Q: A tyrosine sits on a strand of the target site, in a thioesterase from unclassified Rhodospirillaceae. The target sequence is: MTKSIETFRGGVFPWEIDIMGHMNVRHYTAKYDDATLQLFGALGLTVAYFKEQDRGMAAVQQNTTYGRELLAGDLIEIKSEILEAGERKIKFLHRMYECLGGDEASTCEITGVHIDRTLRRSTPFPAYIRDKALELSKE
The starting minibinder, 94 residues long, is: RTRSRRVEMPLEDVRRIARERQDQRPHPRLRDGQRITVTFDYDMDTDIITIEVTVDDDDDDDDDDDDDYMVELTLAFIAAQFGEDSVSWSLLLR

Here is the predicted structure of the unmutated complex.
């Protein structure tokens, strides 16, 4: 059984296509940003949390693959999973699929560090967030 | 065939490049049949970002325009990743 959750579902629209007929890289980034926001929401890493606790997340490593081109009219979903849940960082993976063929068009793996914004250094996640991340990273 | 381009620069330079490229359309363009991997690594202590773009395709031609393409592709990924419309990333790096 996979531990992935759905973090994005949508389509590729004509305004997202460049003159070569493919979805532009900037729109991959935008969809991954949406997916990250949804995944963070599931962990309790919300805008309210960041503002109230003066925290942030810094992406310190990212690996993105672009394999299959996406065309106007394609249906997309992103499924995301927590690969590692540490005291001060999480590693998570987004997989972007074309829905009708089931092809994995792209992946994005990110390592995020939990930041104390005042001290500008890493700080432990509060227990309830770390516990959620550990729960999602299992099975 | 696999080609890679790796750059290192301070975060403020990456942000300046991204702002400059945001005003200069077109968007980054991928060629048909390529598989591309983009890695970035941010060192919080030095504020240095390392970016590596790797392109894998079936082209066995060592044409000089491939070098120009790798430069433009790298700049396009910088603009896409560190531009103003990358909400979660730009918010987290500020």
């Amino acid at each position: 059984m996979t531990k992935s959750i759905e973090t994005f579902r949508g389509g590729v629209f004509p305004w997202e296509i460049d003159i070569m007929g493919h979805m532009n890289v900037r729109h991959y980034t935008a969809k991954y940003d949406d997916a990250t926001l949804q995944l963070f929401g599931a962990l309790g890493l919300t805008v309210a949390y960041f503002k109230e606790q003066d925290r942030g997340m810094a992406a310190v490593q990212q690996n993105t693959t672009y394999g299959r081109e996406l065309l106007a009219g394609d249906l997309i979903e992103i499924k995301s999973e927590i690969l590692e849940a540490g005291e001060r960082k999480i590693k998570f993976l987004h997989r972007m699929y074309e829905c009708l063929g089931g092809d994995e068009a792209s992946t994005c793996e990110i390592t995020g560090v939990h930041i104390d914004r005042t001290l500008r250094r890493s700080t432990p996640f509060p227990a309830y967030i770390r516990d959620k991340a550990l729960e999602l990273s299992k099975e | 065939r696999t080609r890679s381009r790796r750059v290192e620069m301070p975060l403020e330079d990456v942000r300046r490049i991204a702002r400059e490229r945001q005003d200069q359309r077109p968007h980054p363009r991928l060629r048909d049949g390529q598989r591309i991997t983009v890695t970035f690594d941010y060192d919080m202590d030095t504020d240095i970002i390392t970016i590596e773009v790797t392109v894998d395709d079936d082209d066995d031609d060592d044409d000089d325009d491939d070098d120009d393409y790798m430069v433009e592709l790298t700049l396009a990924f910088i603009a896409a990743q560190f531009g103003e419309d990358s909400v979660s990333w730009s918010l987290l790096l500020r």
How are changes to it assessed?

A: The structures, and each change's effect on binding, are computed rather than measured.

Q: Are P28R, S88D and L91M worth making together?

A: Not for binding; no difference is expected. Arg28 meets the target's Val25 as proline does, and Met91, like leucine, only grazes its Arg117. The binder's loop positions 86 and 88 lose their hydrogen bonds to target Asp33 without evident net cost. The starting sequence remains the working design.

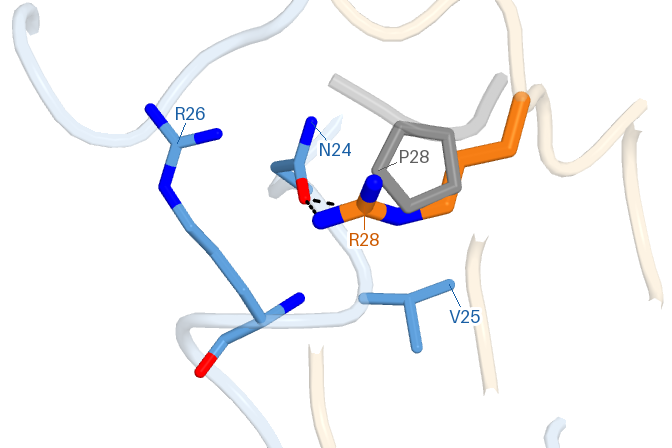
P28R beside target Asn24, Val25 and Arg26, with the old side chain gray, the new orange and target residues blue. Only one of the repeated predictions is pictured each time, with dashes for its possible hydrogen bonds; the text goes by what most predictions agree on, which may be fewer bonds.

Q: Does H27D gain or lose affinity?

A: Neither; predicted affinity is conserved, so it is set aside. This loop residue stays against target Asn24 and trades a hydrogen bond to target Arg26 for a salt bridge, apparently an even exchange.

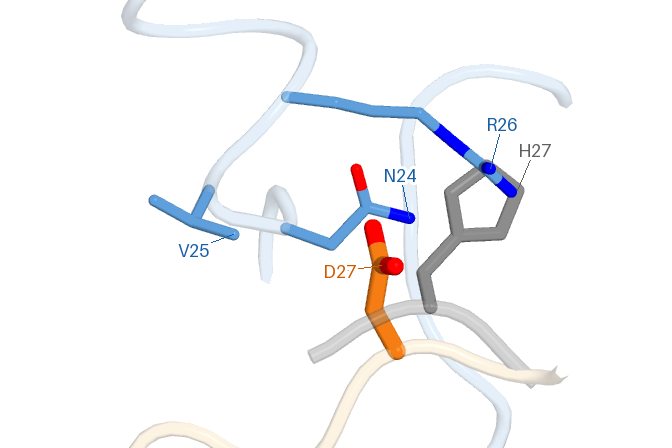
H27D with target Asn24, Val25 and Arg26.

Q: With P28V, Q81S and S88N, is binding tighter or looser?

A: It is modelled as about the same, and none is kept. Val28 still meets target Val25. Shortening helix residue 81 loses its hydrogen bond to target Gln62, while Asn88 bonds to the target's Thr36 as well as Asp33, possibly compensating.

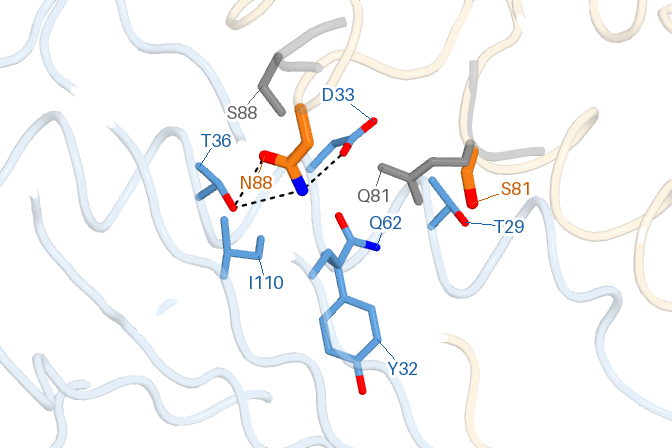
S88N and Q81S near target Thr29, Asp33, Thr36 and Gln62.

Q: What is expected from R31S?

A: Probably unchanged binding, so Arg31 stays. Either side chain in this loop merely brushes target Glu69.

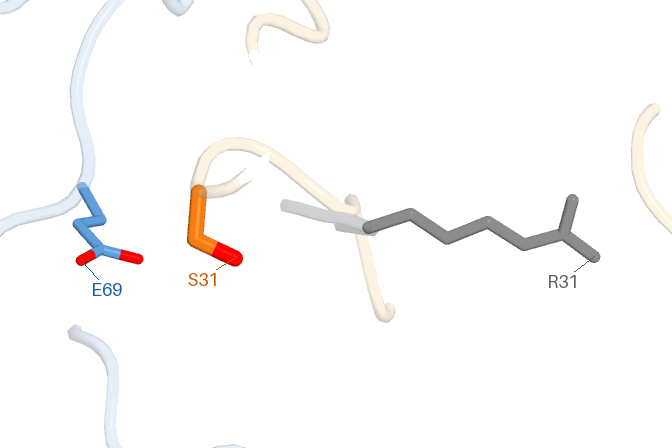
R31S near target Glu69, with the old binder laid onto the new pose.

Q: Is P28F worth it?

A: Probably, yes. A gain in binding is predicted, and it enters the working design. Proline touches target Val25, while phenylalanine also reaches target Tyr66, although the binder's Phe77 loses its hold on both. A large nonpolar ring seems to span this patch as arginine and valine do not.

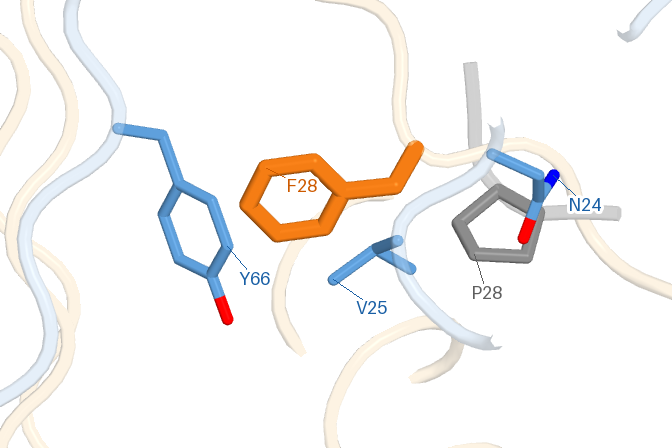
P28F with target Asn24, Val25 and Tyr66.

Q: Does the trial of D41N, M44L and A76F gain or lose affinity?

A: It loses predicted affinity and is dropped. Loop residue Leu44 adds target Val113 to its contacts with Val60 and Ile115, and helix residue Phe76 settles against target Val25. But strand residue 41 gives up its hydrogen bond to target Gln61. That loss may outweigh the added packing, though no change is isolated.

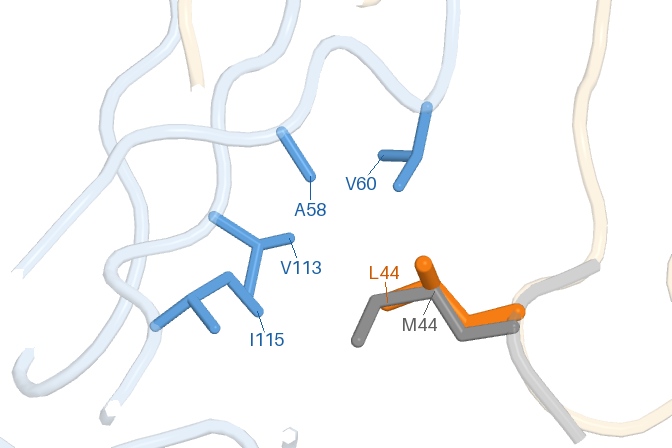
M44L among target Ala58, Val60, Val113 and Ile115.

Q: Do I36V, F40R and D41R tighten or loosen binding?

A: They loosen it in the prediction and are discarded. All lie on the binder strand that pairs with the target's, and the backbone bonds survive. Val36 still meets target Tyr66, but Arg40 loses target Ala59 while adding a hydrogen bond to Gln62, and Arg41 touches target Gln61 without bonding. The arginines may suit this stretch poorly.

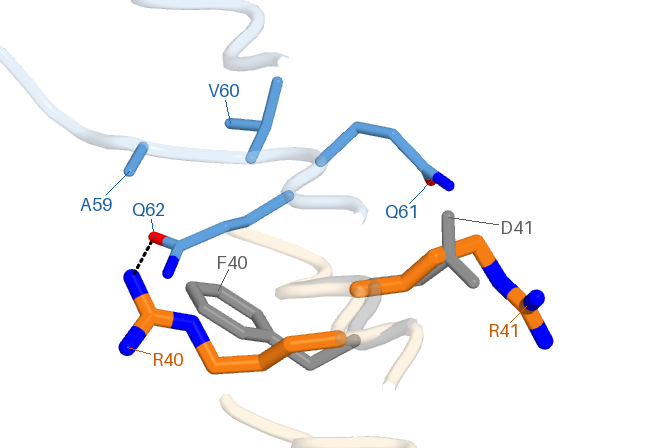
F40R and D41R along target Ala59 to Gln62.

Q: What should F40Y do?

A: Probably nothing to predicted binding, so Phe40 stays. Tyrosine keeps the backbone bond and packing with target Gln62 but loses target Ala59, suggesting that contact is dispensable.

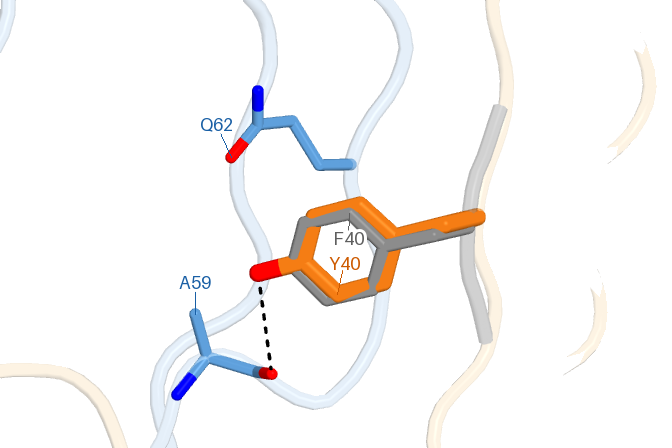
F40Y beside target Ala59 and Gln62.

Q: Are F28Y, I36F and L92Y worthwhile?

A: Probably not; binding is predicted to fall, and they are left out. Phe36 keeps its position's contacts with target Tyr66, and loop residue Tyr92 reaches target Ala58. Tyr28, however, loses the close fit against the target's Val25 and Tyr66, a plausible cause.

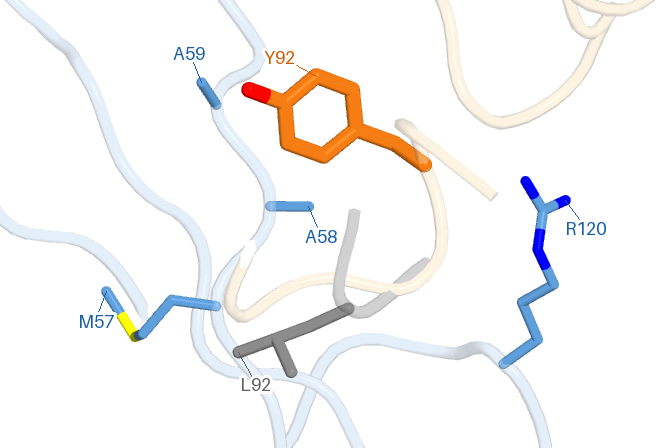
L92Y near target Met57, Ala58, Ala59 and Arg120, with the old binder laid onto the new pose.

Q: Does affinity rise or fall with V38S, T39S and V53G?

A: Computed affinity falls, so none is adopted. Ser38 keeps the backbone bond to target Thr64, but Ser39 loses the hydrogen bond to target Asn63. Position 53, on another strand, has no lasting target contact. Valine and threonine favor strands, so replacing them may also weaken the binder's sheet.

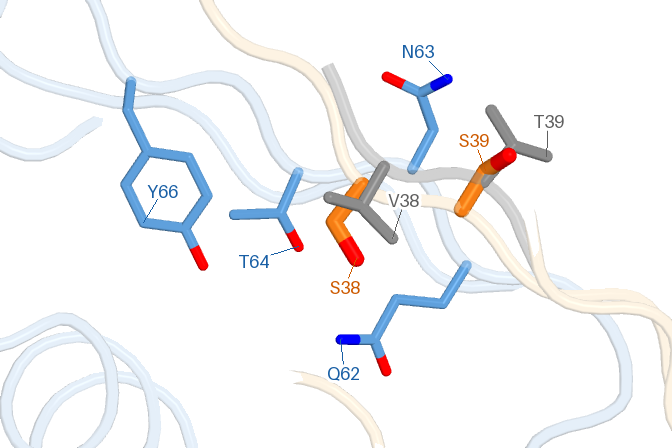
V38S and T39S opposite target Gln62, Asn63, Thr64 and Tyr66.

Q: Does the L93F variant bind more tightly or more loosely?

A: Neither; it is predicted to bind about as well and is not kept. Near the binder's end, leucine skims target Ile115, whereas phenylalanine rests on target Ala58 and makes a backbone hydrogen bond to target Arg120. The contacts don't explain why no gain follows.

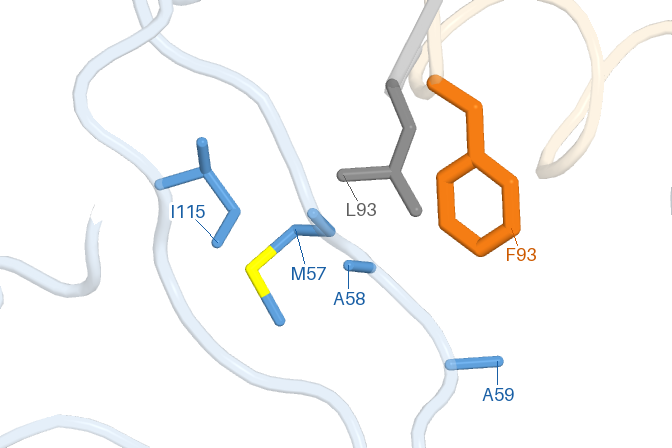
L93F with target Met57, Ala58, Ala59 and Ile115.

Q: What is the expected outcome of F77Y, V87I and S88V?

A: Probably unchanged binding, so the working design stands. Helix position 77 remains at the fringe of the interface. In the following loop, Ile87 adds target Leu37, Val88 leans on target Asp33, and Asp85 forms a salt bridge with target Arg26, without net predicted benefit.

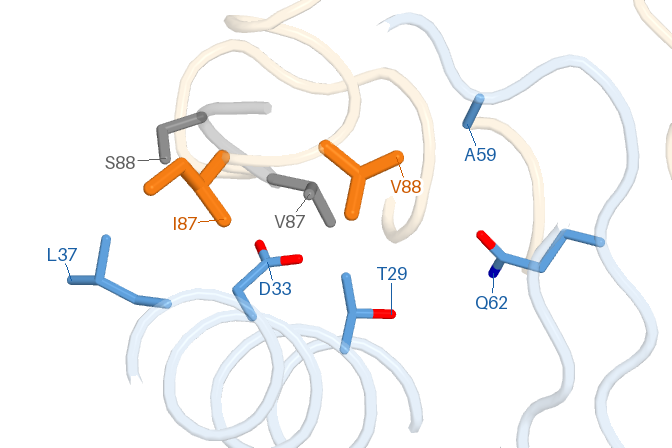
V87I and S88V near target Thr29, Asp33 and Leu37.

Q: Is F28Y worth making alone?

A: Probably not; weaker binding is predicted, and Phe28 stays. Tyrosine keeps target Val25 but loses target Tyr66, even as the binder's Phe77 returns to both. Its hydroxyl may be costly to bury here, which also fits the combined trial containing F28Y.

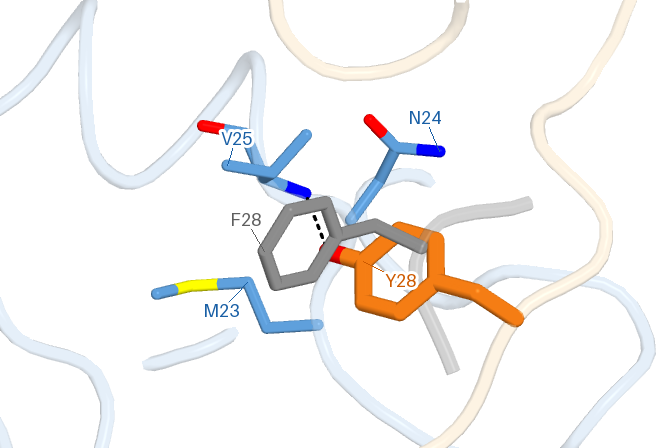
F28Y by target Met23, Asn24 and Val25, with the old binder laid onto the new pose.

Q: Does V38P gain or lose affinity?

A: It is predicted to lose affinity and is dropped. Proline retains a backbone bond to target Thr64 and presses against the target's Thr64 and Tyr66, but the binder's Ile36 loses its packing with Tyr66. Rigid and lacking an amide hydrogen, proline probably strains the paired strand.

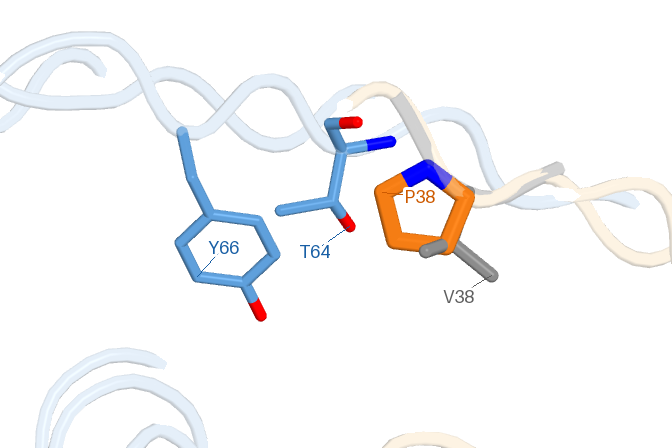
V38P beside target Thr64 and Tyr66.

Q: With H27D, L30V and L91M, is binding tighter or looser?

A: Tighter, by prediction, and all three join the working design. In the loop, Leu30 meets only target Glu69; Val30 also reaches the target's Tyr66 and Gly67 and makes a backbone hydrogen bond to Glu69. His27 rests on target Asp18, whereas Asp27 lies against target Asn24 and bonds to the backbone of Val25, despite Asp18's like charge nearby. Met91 only grazes target Arg117. Elsewhere, the binder's Arg25 bonds to target Asn24, and its Asp85 pairs with target Arg26. Earlier neutral trials include H27D and L91M, which suggests L30V matters, but they lack Phe28, so the credit stays with the combination.

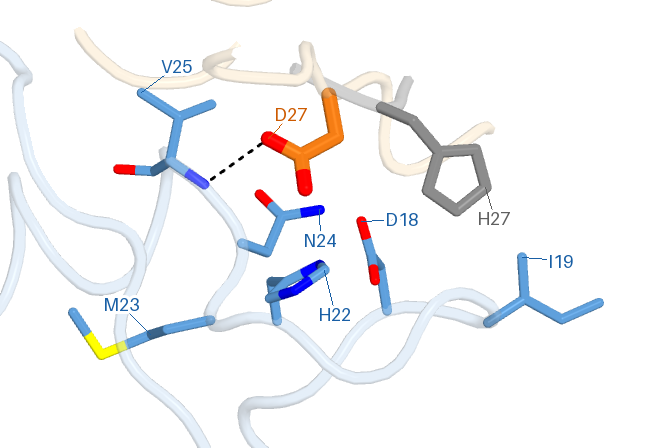
H27D among target Asp18, Asn24 and Val25.

Q: What is expected from Q81E?

A: Probably diminished binding, so Gln81 stays. Glutamate keeps the hydrogen bond to target Gln62 and adds another to target Thr29, but the binder's Arg25 and Val30 lose their backbone bonds to the target's Asn24 and Glu69. Partly burying a charge may be costly and shift the binder.

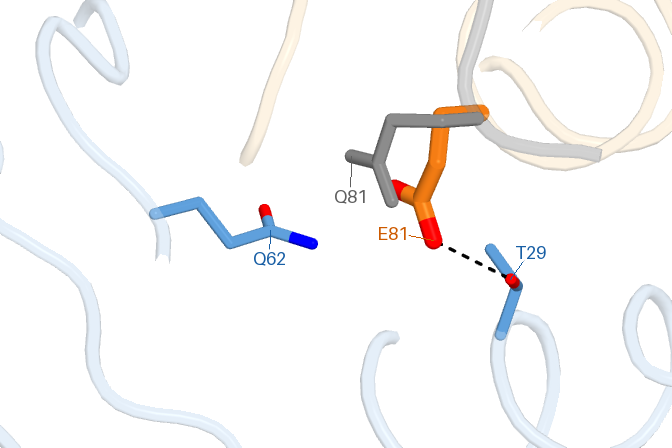
Q81E with target Thr29 and Gln62.

Q: Which design is best overall?

A: The one carrying H27D, P28F, L30V and L91M. Its predicted binding is far better than the starting design's, and its interface is modelled with confidence. Its sequence is: RTRSRRVEMPLEDVRRIARERQDQRPDFRVRDGQRITVTFDYDMDTDIITIEVTVDDDDDDDDDDDDDYMVELTLAFIAAQFGEDSVSWSMLLR

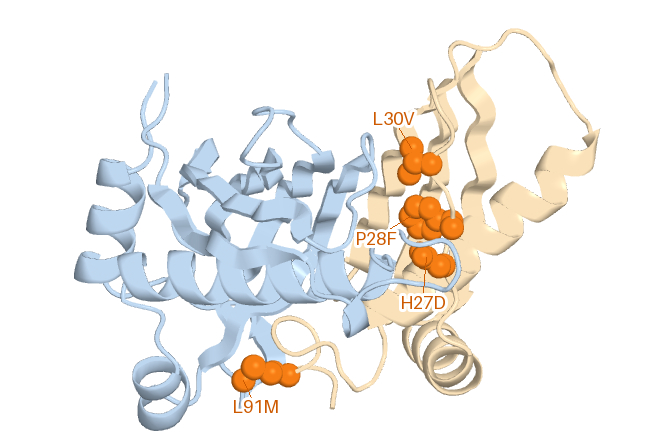
The final complex, with the target pale blue, the binder pale orange and side chains that differ from the start as orange spheres.

Q: What does this target want from a binder?

A: The predictions favor a binder strand, residues 36 to 42, paired backbone to backbone with target Val60 to Tyr66. It works best with strand-forming side chains, an aromatic ring at 40, and Thr39 and Asp41 bonding to the target's Asn63 and Gln61, though evidence for those last two comes from combined changes.

They also favor phenylalanine at binder position 28, spanning target Val25 and Tyr66, with Asp27 and a compact Val30 alongside, and neutral Gln81 facing target Gln62. The binder's nonpolar Met44, Trp89 and Leu92 cover the target surface around Met57 to Val60 and Ile115.

They disfavor tyrosine at 28, proline at 38 and glutamate at 81, and less certainly arginine or serine within the paired strand. Extra contacts from positions 87, 88 and 93 bring no predicted gain.